# Residue replacements in a minibinder against ribosomal protein uL10

The target is large ribosomal subunit protein uL10 from Pseudomonadota.

Target sequence: MSLNIEQKKAIVSELAAVAAGSPSLIAAEYRGLTVSEMTDLRKKARDQGIYVKVVRNTLARRAFSGTGFECIKDGLSGPLLLAFSSAEPGAAAKVMRDFAKTNEKLIIKLVVLDGKAFAAADIEKVANIPSLSQARSMFLGLLQAPLGKFVRVLSEPEAKFLRLLAAKRDQQQAA

Starting binder sequence: SAEERRRKVIEIALEVHDWMMEEFDKKFMEVRIEAVENGYSNEEFTRHFVKRGRKVKAEGMKDLYRRVDELDQ

Predicted structure:
Amino acid sequence: MSLNIEQKKAIVSELAAVAAGSPSLIAAEYRGLTVSEMTDLRKKARDQGIYVKVVRNTLARRAFSGTGFECIKDGLSGPLLLAFSSAEPGAAAKVMRDFAKTNEKLIIKLVVLDGKAFAAADIEKVANIPSLSQARSMFLGLLQAPLGKFVRVLSEPEAKFLRLLAAKRDQQQAA
Amino acid sequence: SAEERRRKVIEIALEVHDWMMEEFDKKFMEVRIEAVENGYSNEEFTRHFVKRGRKVKAEGMKDLYRRVDELDQ
Repeated sequence: MSLNIEQKKAIVSELAAVAAGSPSLIAAEYRGLTVSEMTDLRKKARDQGIYVKVVRNTLARRAFSGTGFECIKDGLSGPLLLAFSSAEPGAAAKVMRDFAKTNEKLIIKLVVLDGKAFAAADIEKVANIPSLSQARSMFLGLLQAPLGKFVRVLSEPEAKFLRLLAAKRDQQQAA
Repeated sequence: SAEERRRKVIEIALEVHDWMMEEFDKKFMEVRIEAVENGYSNEEFTRHFVKRGRKVKAEGMKDLYRRVDELDQ
């Protein structure tokens, strides 16, 4: 089915919007996947909040212009399935890796993280990246390190400061 | 007054806290690229990440002390 100019613009616009909000992209060859297998992949991706799209390379190149995925425009060849992570940088890598382990027809071609392209073999490393939430917990531990054992030096101004930090954090989380 | 100074110190501390959280997010993004490039184990990732976090904390605390000292001038 051919697409008119408005339909092509809508696809490019949608893909560009998703790309702008995504820290990571996995591109894979999908030739030979049955409709049933593709539906299963899309369901697994949807369950993990992963955006999956089969798109013509010319439309993808246009969508990626001016984005952090510009580094791979010239690396797009053949029919490709694109999977974007949004919340966790490794989420799409986990889904695609796990599906490819059980289905030889899905072949990982490119892995992109934060605007940098990596080889297909690096998908395991991307899949293992901690979430931003986990990373923030580690950093907050550095700020609030168990110096509570030194409470004897704590003054009312210091105690008030800690309460205000907690309140500000609660306000930021609510927003 | 003492109350006014305390209020200003708290405002500075909140601003420094926000700055530290922003810088920390930048460091996380830097370390995750390094982790893929160099094949970091979980232990290596944590070590590199904590090192950067401690530097951000040190810079933030230094700025806090400097700005509070400026209030007394």

All structures and binding outcomes described here are computed predictions, not measurements.

## 1. Position 28

The starting design is the first reference. The replacement is F to Q at position 28, where the binder's first helix meets target S131, L132 and A135. Relative to the reference, it is predicted to disfavor complex formation. No reliable binding geometry emerges, possibly because a polar amide substitutes poorly for a ring on this largely nonpolar patch.

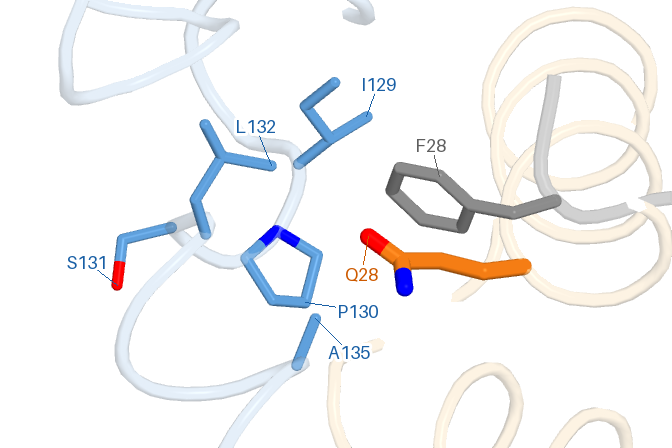
F to Q at position 28, with the old side chain in gray, the new one in orange and target I129, P130, S131, L132 and A135 in blue. These views use one predicted model apiece and draw its polar contacts as dashes; the description keeps to bonds found in a majority of the models.

## 2. Position 17

H to R at position 17 alters a first-helix residue that grazes target L143. Predicted binding stays put. R17 reaches target F150 and L154, but the binder shifts and its M20 leaves target F139 and L143, so gains and losses may cancel.

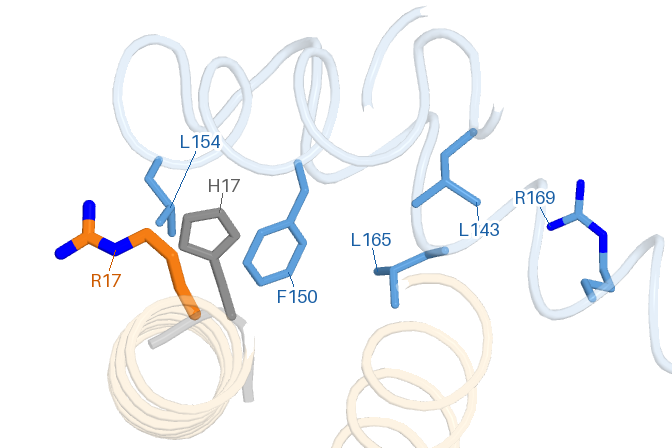
H to R at position 17, with target L143, F150 and L154.

## 3. Positions 14 and 33

This variant combines L to D at position 14 with I to G at position 33, both in the first helix. L14 brushes target L165, while I33 lies against target L113, D114, K116 and F118. The variant is expected to bind about as well as the reference. Neither new residue holds a steady contact, but the binder shifts, and its R5 and R6 engage target L154 and S155, perhaps in compensation.

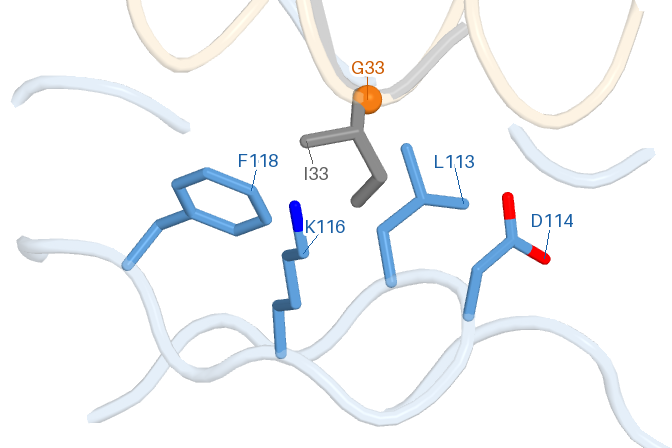
I to G at position 33, with target L113, D114, K116 and F118.

## 4. Position 28

F to L at position 28 puts a smaller hydrophobic group in place of the ring beside target S131, L132 and A135. In the model, this disfavors complex formation relative to the reference. The binder cannot be placed with confidence, suggesting that hydrophobicity alone is insufficient here.

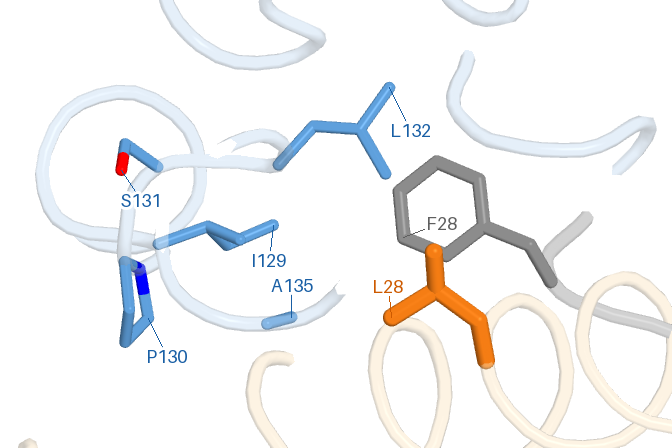
F to L at position 28, with target S131, L132 and A135.

## 5. Position 25

D to E at position 25 lengthens a first-helix side chain that forms a salt bridge with target R136. Computed binding holds level. E25 keeps the bridge, which apparently accommodates either length.

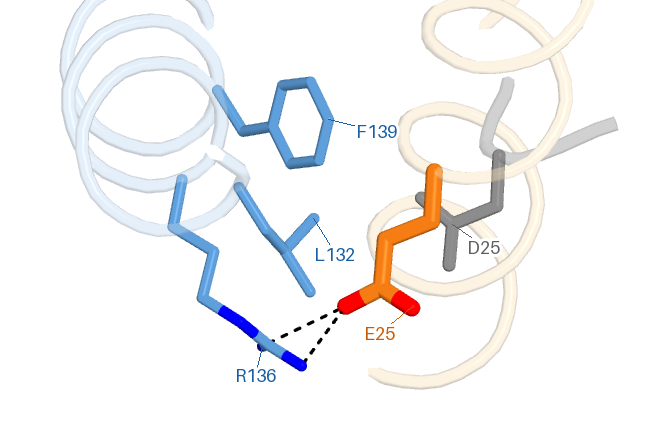
D to E at position 25, with target L132, R136 and F139.

## 6. Position 32

R to M at position 32 removes a first-helix arginine that contacts target P89 and I129 and pairs with target D114. The variant is predicted to bind far more avidly and becomes the reference. M32 gives up the salt bridge, keeps both other contacts and adds target L113. A flexible, uncharged chain probably suits this hydrophobic cluster well enough to outweigh the lost ion pair.

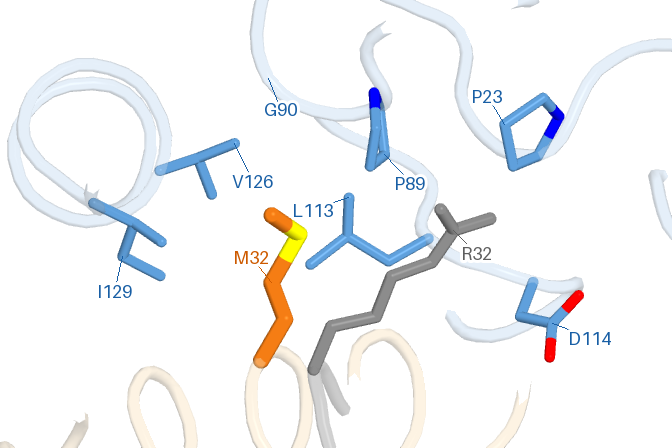
R to M at position 32, with target P89, L113, D114 and I129.

## 7. Positions 29 and 65

M to E at position 29 accompanies Y to E at position 65. M29, in the first helix, touches target P23 and P89, and Y65, in the second, touches target F150. Relative to the reference, the pair is predicted to strongly disfavor complex formation. E29 sits near the like charge of target D114, and E65 remains against F150. Repulsion and a charge on an aromatic surface could both contribute, and their effects are not separated.

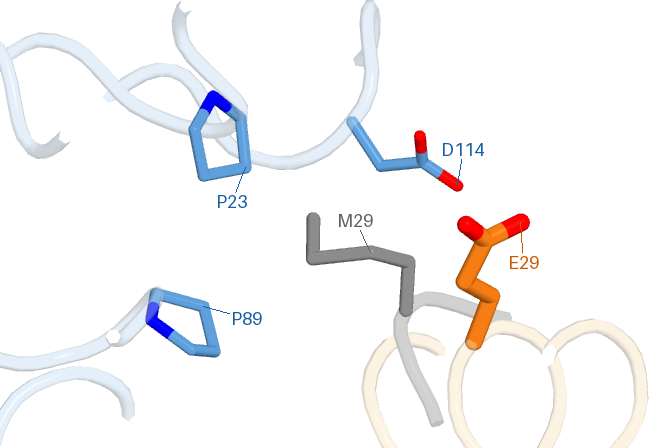
M to E at position 29, with target P23, P89 and D114.

## 8. Position 28

F to L at position 28 is now made in the M32 background, where the ring contacts target P89, S131, L132 and A135. Predicted binding goes down. Of these partners, L28 retains only L132 and A135, suggesting that the broader ring is needed to span the patch.

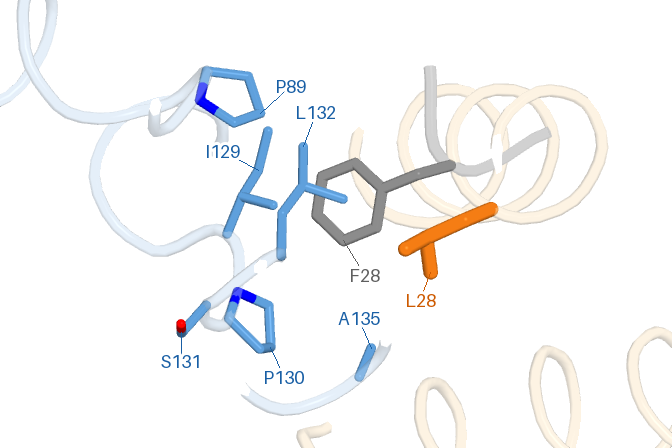
F to L at position 28, with target P89, S131, L132 and A135.

## 9. Positions 25 and 40

D to F at position 25 is paired with Y to N at position 40, in the loop between the helices. D25 touches target L132 and pairs with target R136, while the Y40 backbone hydrogen-bonds to target K125. The variant is expected to bind about as well as the reference. F25 rests against target P23, S86, A87, P89 and L132, which may offset the lost salt bridge. N40 keeps the backbone bond.

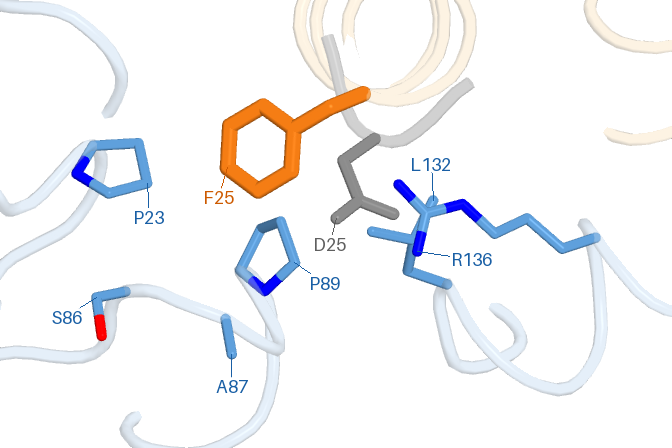
D to F at position 25, with target P23, S86, A87, P89, L132 and R136.

## 10. Position 5

R to K at position 5 changes a residue early in the first helix that has only marginal contact with target L154. The replacement seems to leave modelled complex formation unaffected. K5 has no stable target partner, consistent with a peripheral role.

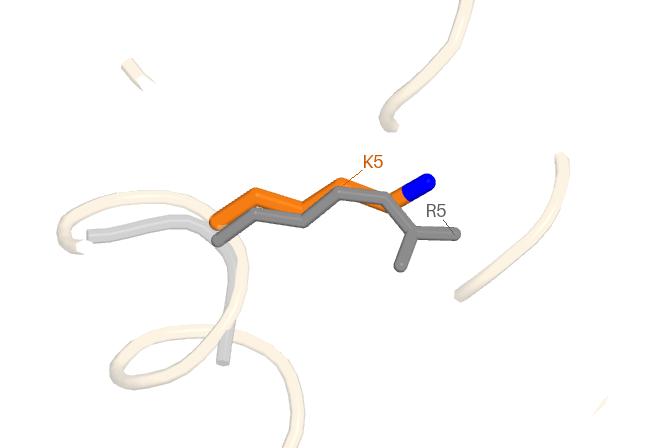
R to K at position 5, with the old binder laid onto the new pose and no target residue near enough to draw.

## 11. Positions 21 and 25

M to G at position 21 comes with D to T at position 25. In the first helix, M21 lies against target R136 and F139, and D25 engages target L132 and R136. Predicted binding drops sharply. The model finds no dependable arrangement of the complex. Glycine removes packing and can destabilize a helix, making it the likelier cause given the tolerance seen at position 25, but neither replacement is tested alone.

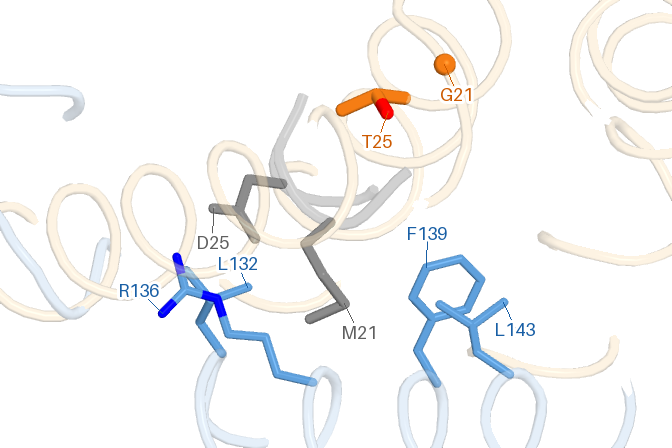
M to G at position 21 and D to T at position 25, laid onto the earlier design's pose, with target L132, R136, F139 and L143.

## 12. Position 35

A to E at position 35 enlarges a first-helix residue that just reaches target K125 and I129. The variant is predicted to bind far less avidly than the reference. Its placement is uncertain, so contacts cannot explain the result, although there may be too little room for a long, charged side chain.

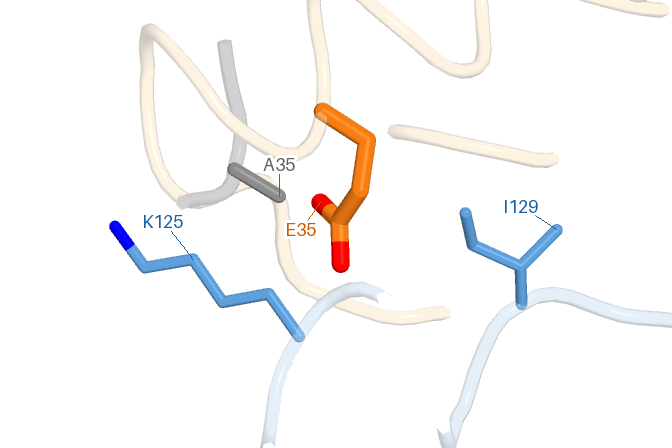
A to E at position 35, with target K125 and I129.

## 13. Position 24

F to M at position 24 replaces a first-helix ring that contacts target A135, R136 and F139. The replacement is predicted to strongly favor complex formation, and this variant becomes the reference. M24 touches only F139, but binder F28, T46 and V50 gain contacts with target P130, M138 and L142, respectively. A slimmer side chain may let both helices settle more closely onto the target.

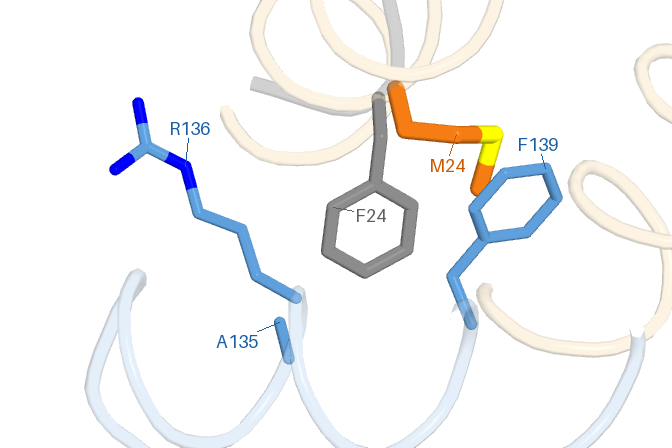
F to M at position 24, with target A135, R136 and F139.

## 14. Position 57

K to Q at position 57 alters a second-helix residue that hydrogen-bonds to the backbone of target L142 and touches target L143. Computed binding goes down. Q57 preserves both interactions, while binder V50 loses target L142 and binder M61 gains target P146. These contacts offer no clear explanation.

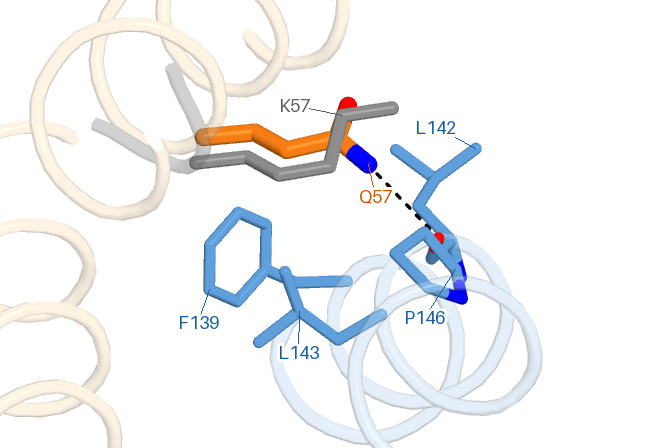
K to Q at position 57, with target F139, L142, L143 and P146.

## 15. Positions 24 and 57

M to A at position 24 is combined with K to I at position 57. M24 contacts target F139, and K57 engages target L142 and L143. The variant is expected to bind more avidly, and both replacements enter the reference. A24 still touches F139, while I57 trades the hydrogen bond for packing against target F139, L142, L143 and P146. Isoleucine plausibly suits this nonpolar surface and alanine may make room, but neither can be credited alone.

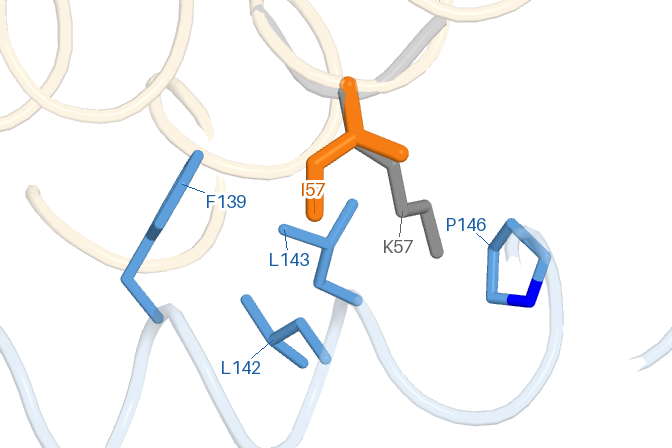
K to I at position 57, with target F139, L142, L143 and P146.

## 16. Positions 54 and 64

R to S at position 54 and L to A at position 64 shorten second-helix residues that touch target L142 and F150, respectively. Relative to the reference, predicted complex formation is essentially unaffected. S54 loses its contact, whereas A64 still reaches F150. New contacts elsewhere, including binder I12 with target F150, may compensate.

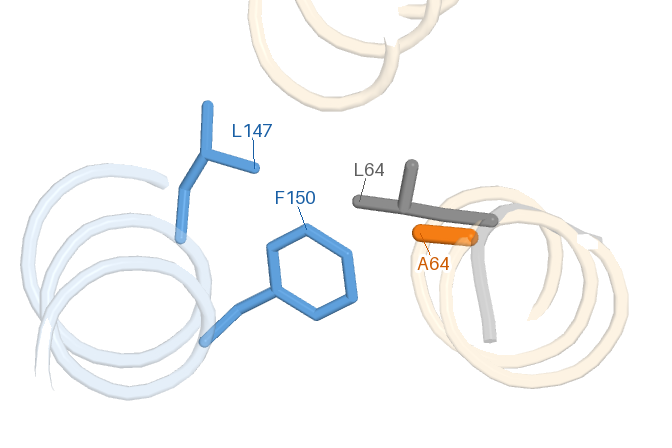
L to A at position 64, with target L147 and F150.

## 17. Position 33

I to D at position 33 introduces a carboxylate where isoleucine rests on target L113. Modelled binding falls steeply. D33 lies against the negatively charged target D114, and binder M29 and Y40 lose contacts. Because glycine is tolerated here in variant 3, albeit in another background, repulsion is a likelier cause than lost bulk.

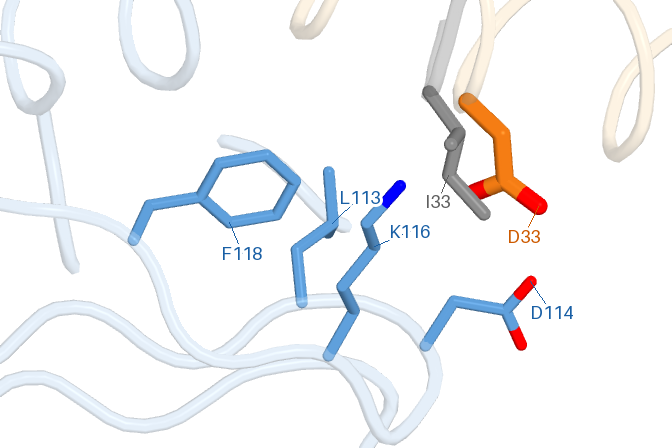
I to D at position 33, with target L113, D114, K116 and F118.

## 18. Position 37

E to D at position 37 shortens a first-helix residue that forms a salt bridge with target K116 and touches target F118. The variant is predicted to bind about as well as the reference. D37 keeps both interactions, which probably explains the tolerance.

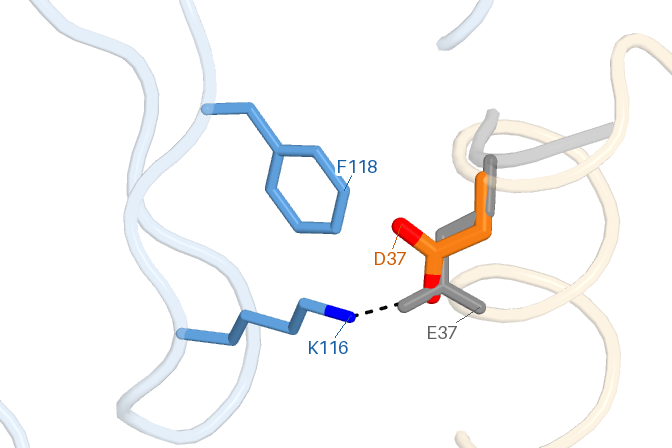
E to D at position 37, with target K116 and F118.

## The best design and what the predictions favor

Variant 15 is the best design overall, with far better predicted binding than the start. It carries F to A at position 24, R to M at position 32 and K to I at position 57.

Final binder sequence: SAEERRRKVIEIALEVHDWMMEEADKKFMEVMIEAVENGYSNEEFTRHFVKRGRKVIAEGMKDLYRRVDELDQ

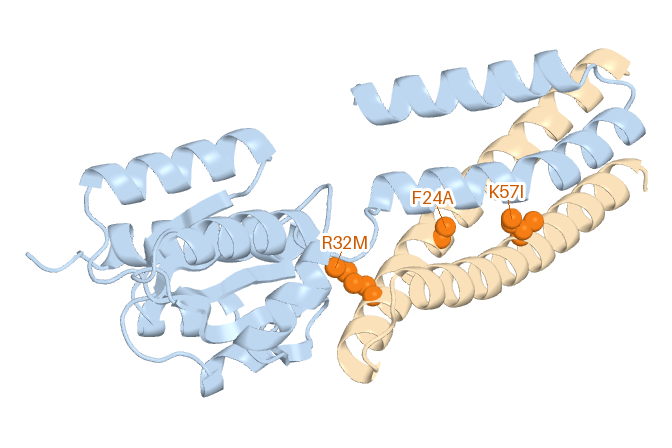
The whole final complex, with the target in pale blue, the binder in pale orange and side chains that differ from the start as orange spheres.

The predictions favor a largely hydrophobic face spread across both binder helices. Position 28 prefers phenylalanine to leucine or glutamine against target L132 and A135, and position 32 prefers methionine to arginine among target P89, L113 and I129. Position 24, facing target F139, does better with something smaller than phenylalanine, and alanine there works well together with isoleucine at position 57. Binder M21, M29 and Y65 also appear worth keeping, although the evidence comes from paired replacements. The salt bridges from positions 25 and 37 accept either acidic residue.

The predictions disfavor negative charge near target D114, clearly at binder position 33 and possibly at position 29. They also argue against glutamate in place of the small A35, glutamine at position 57 and, less certainly, glycine at position 21.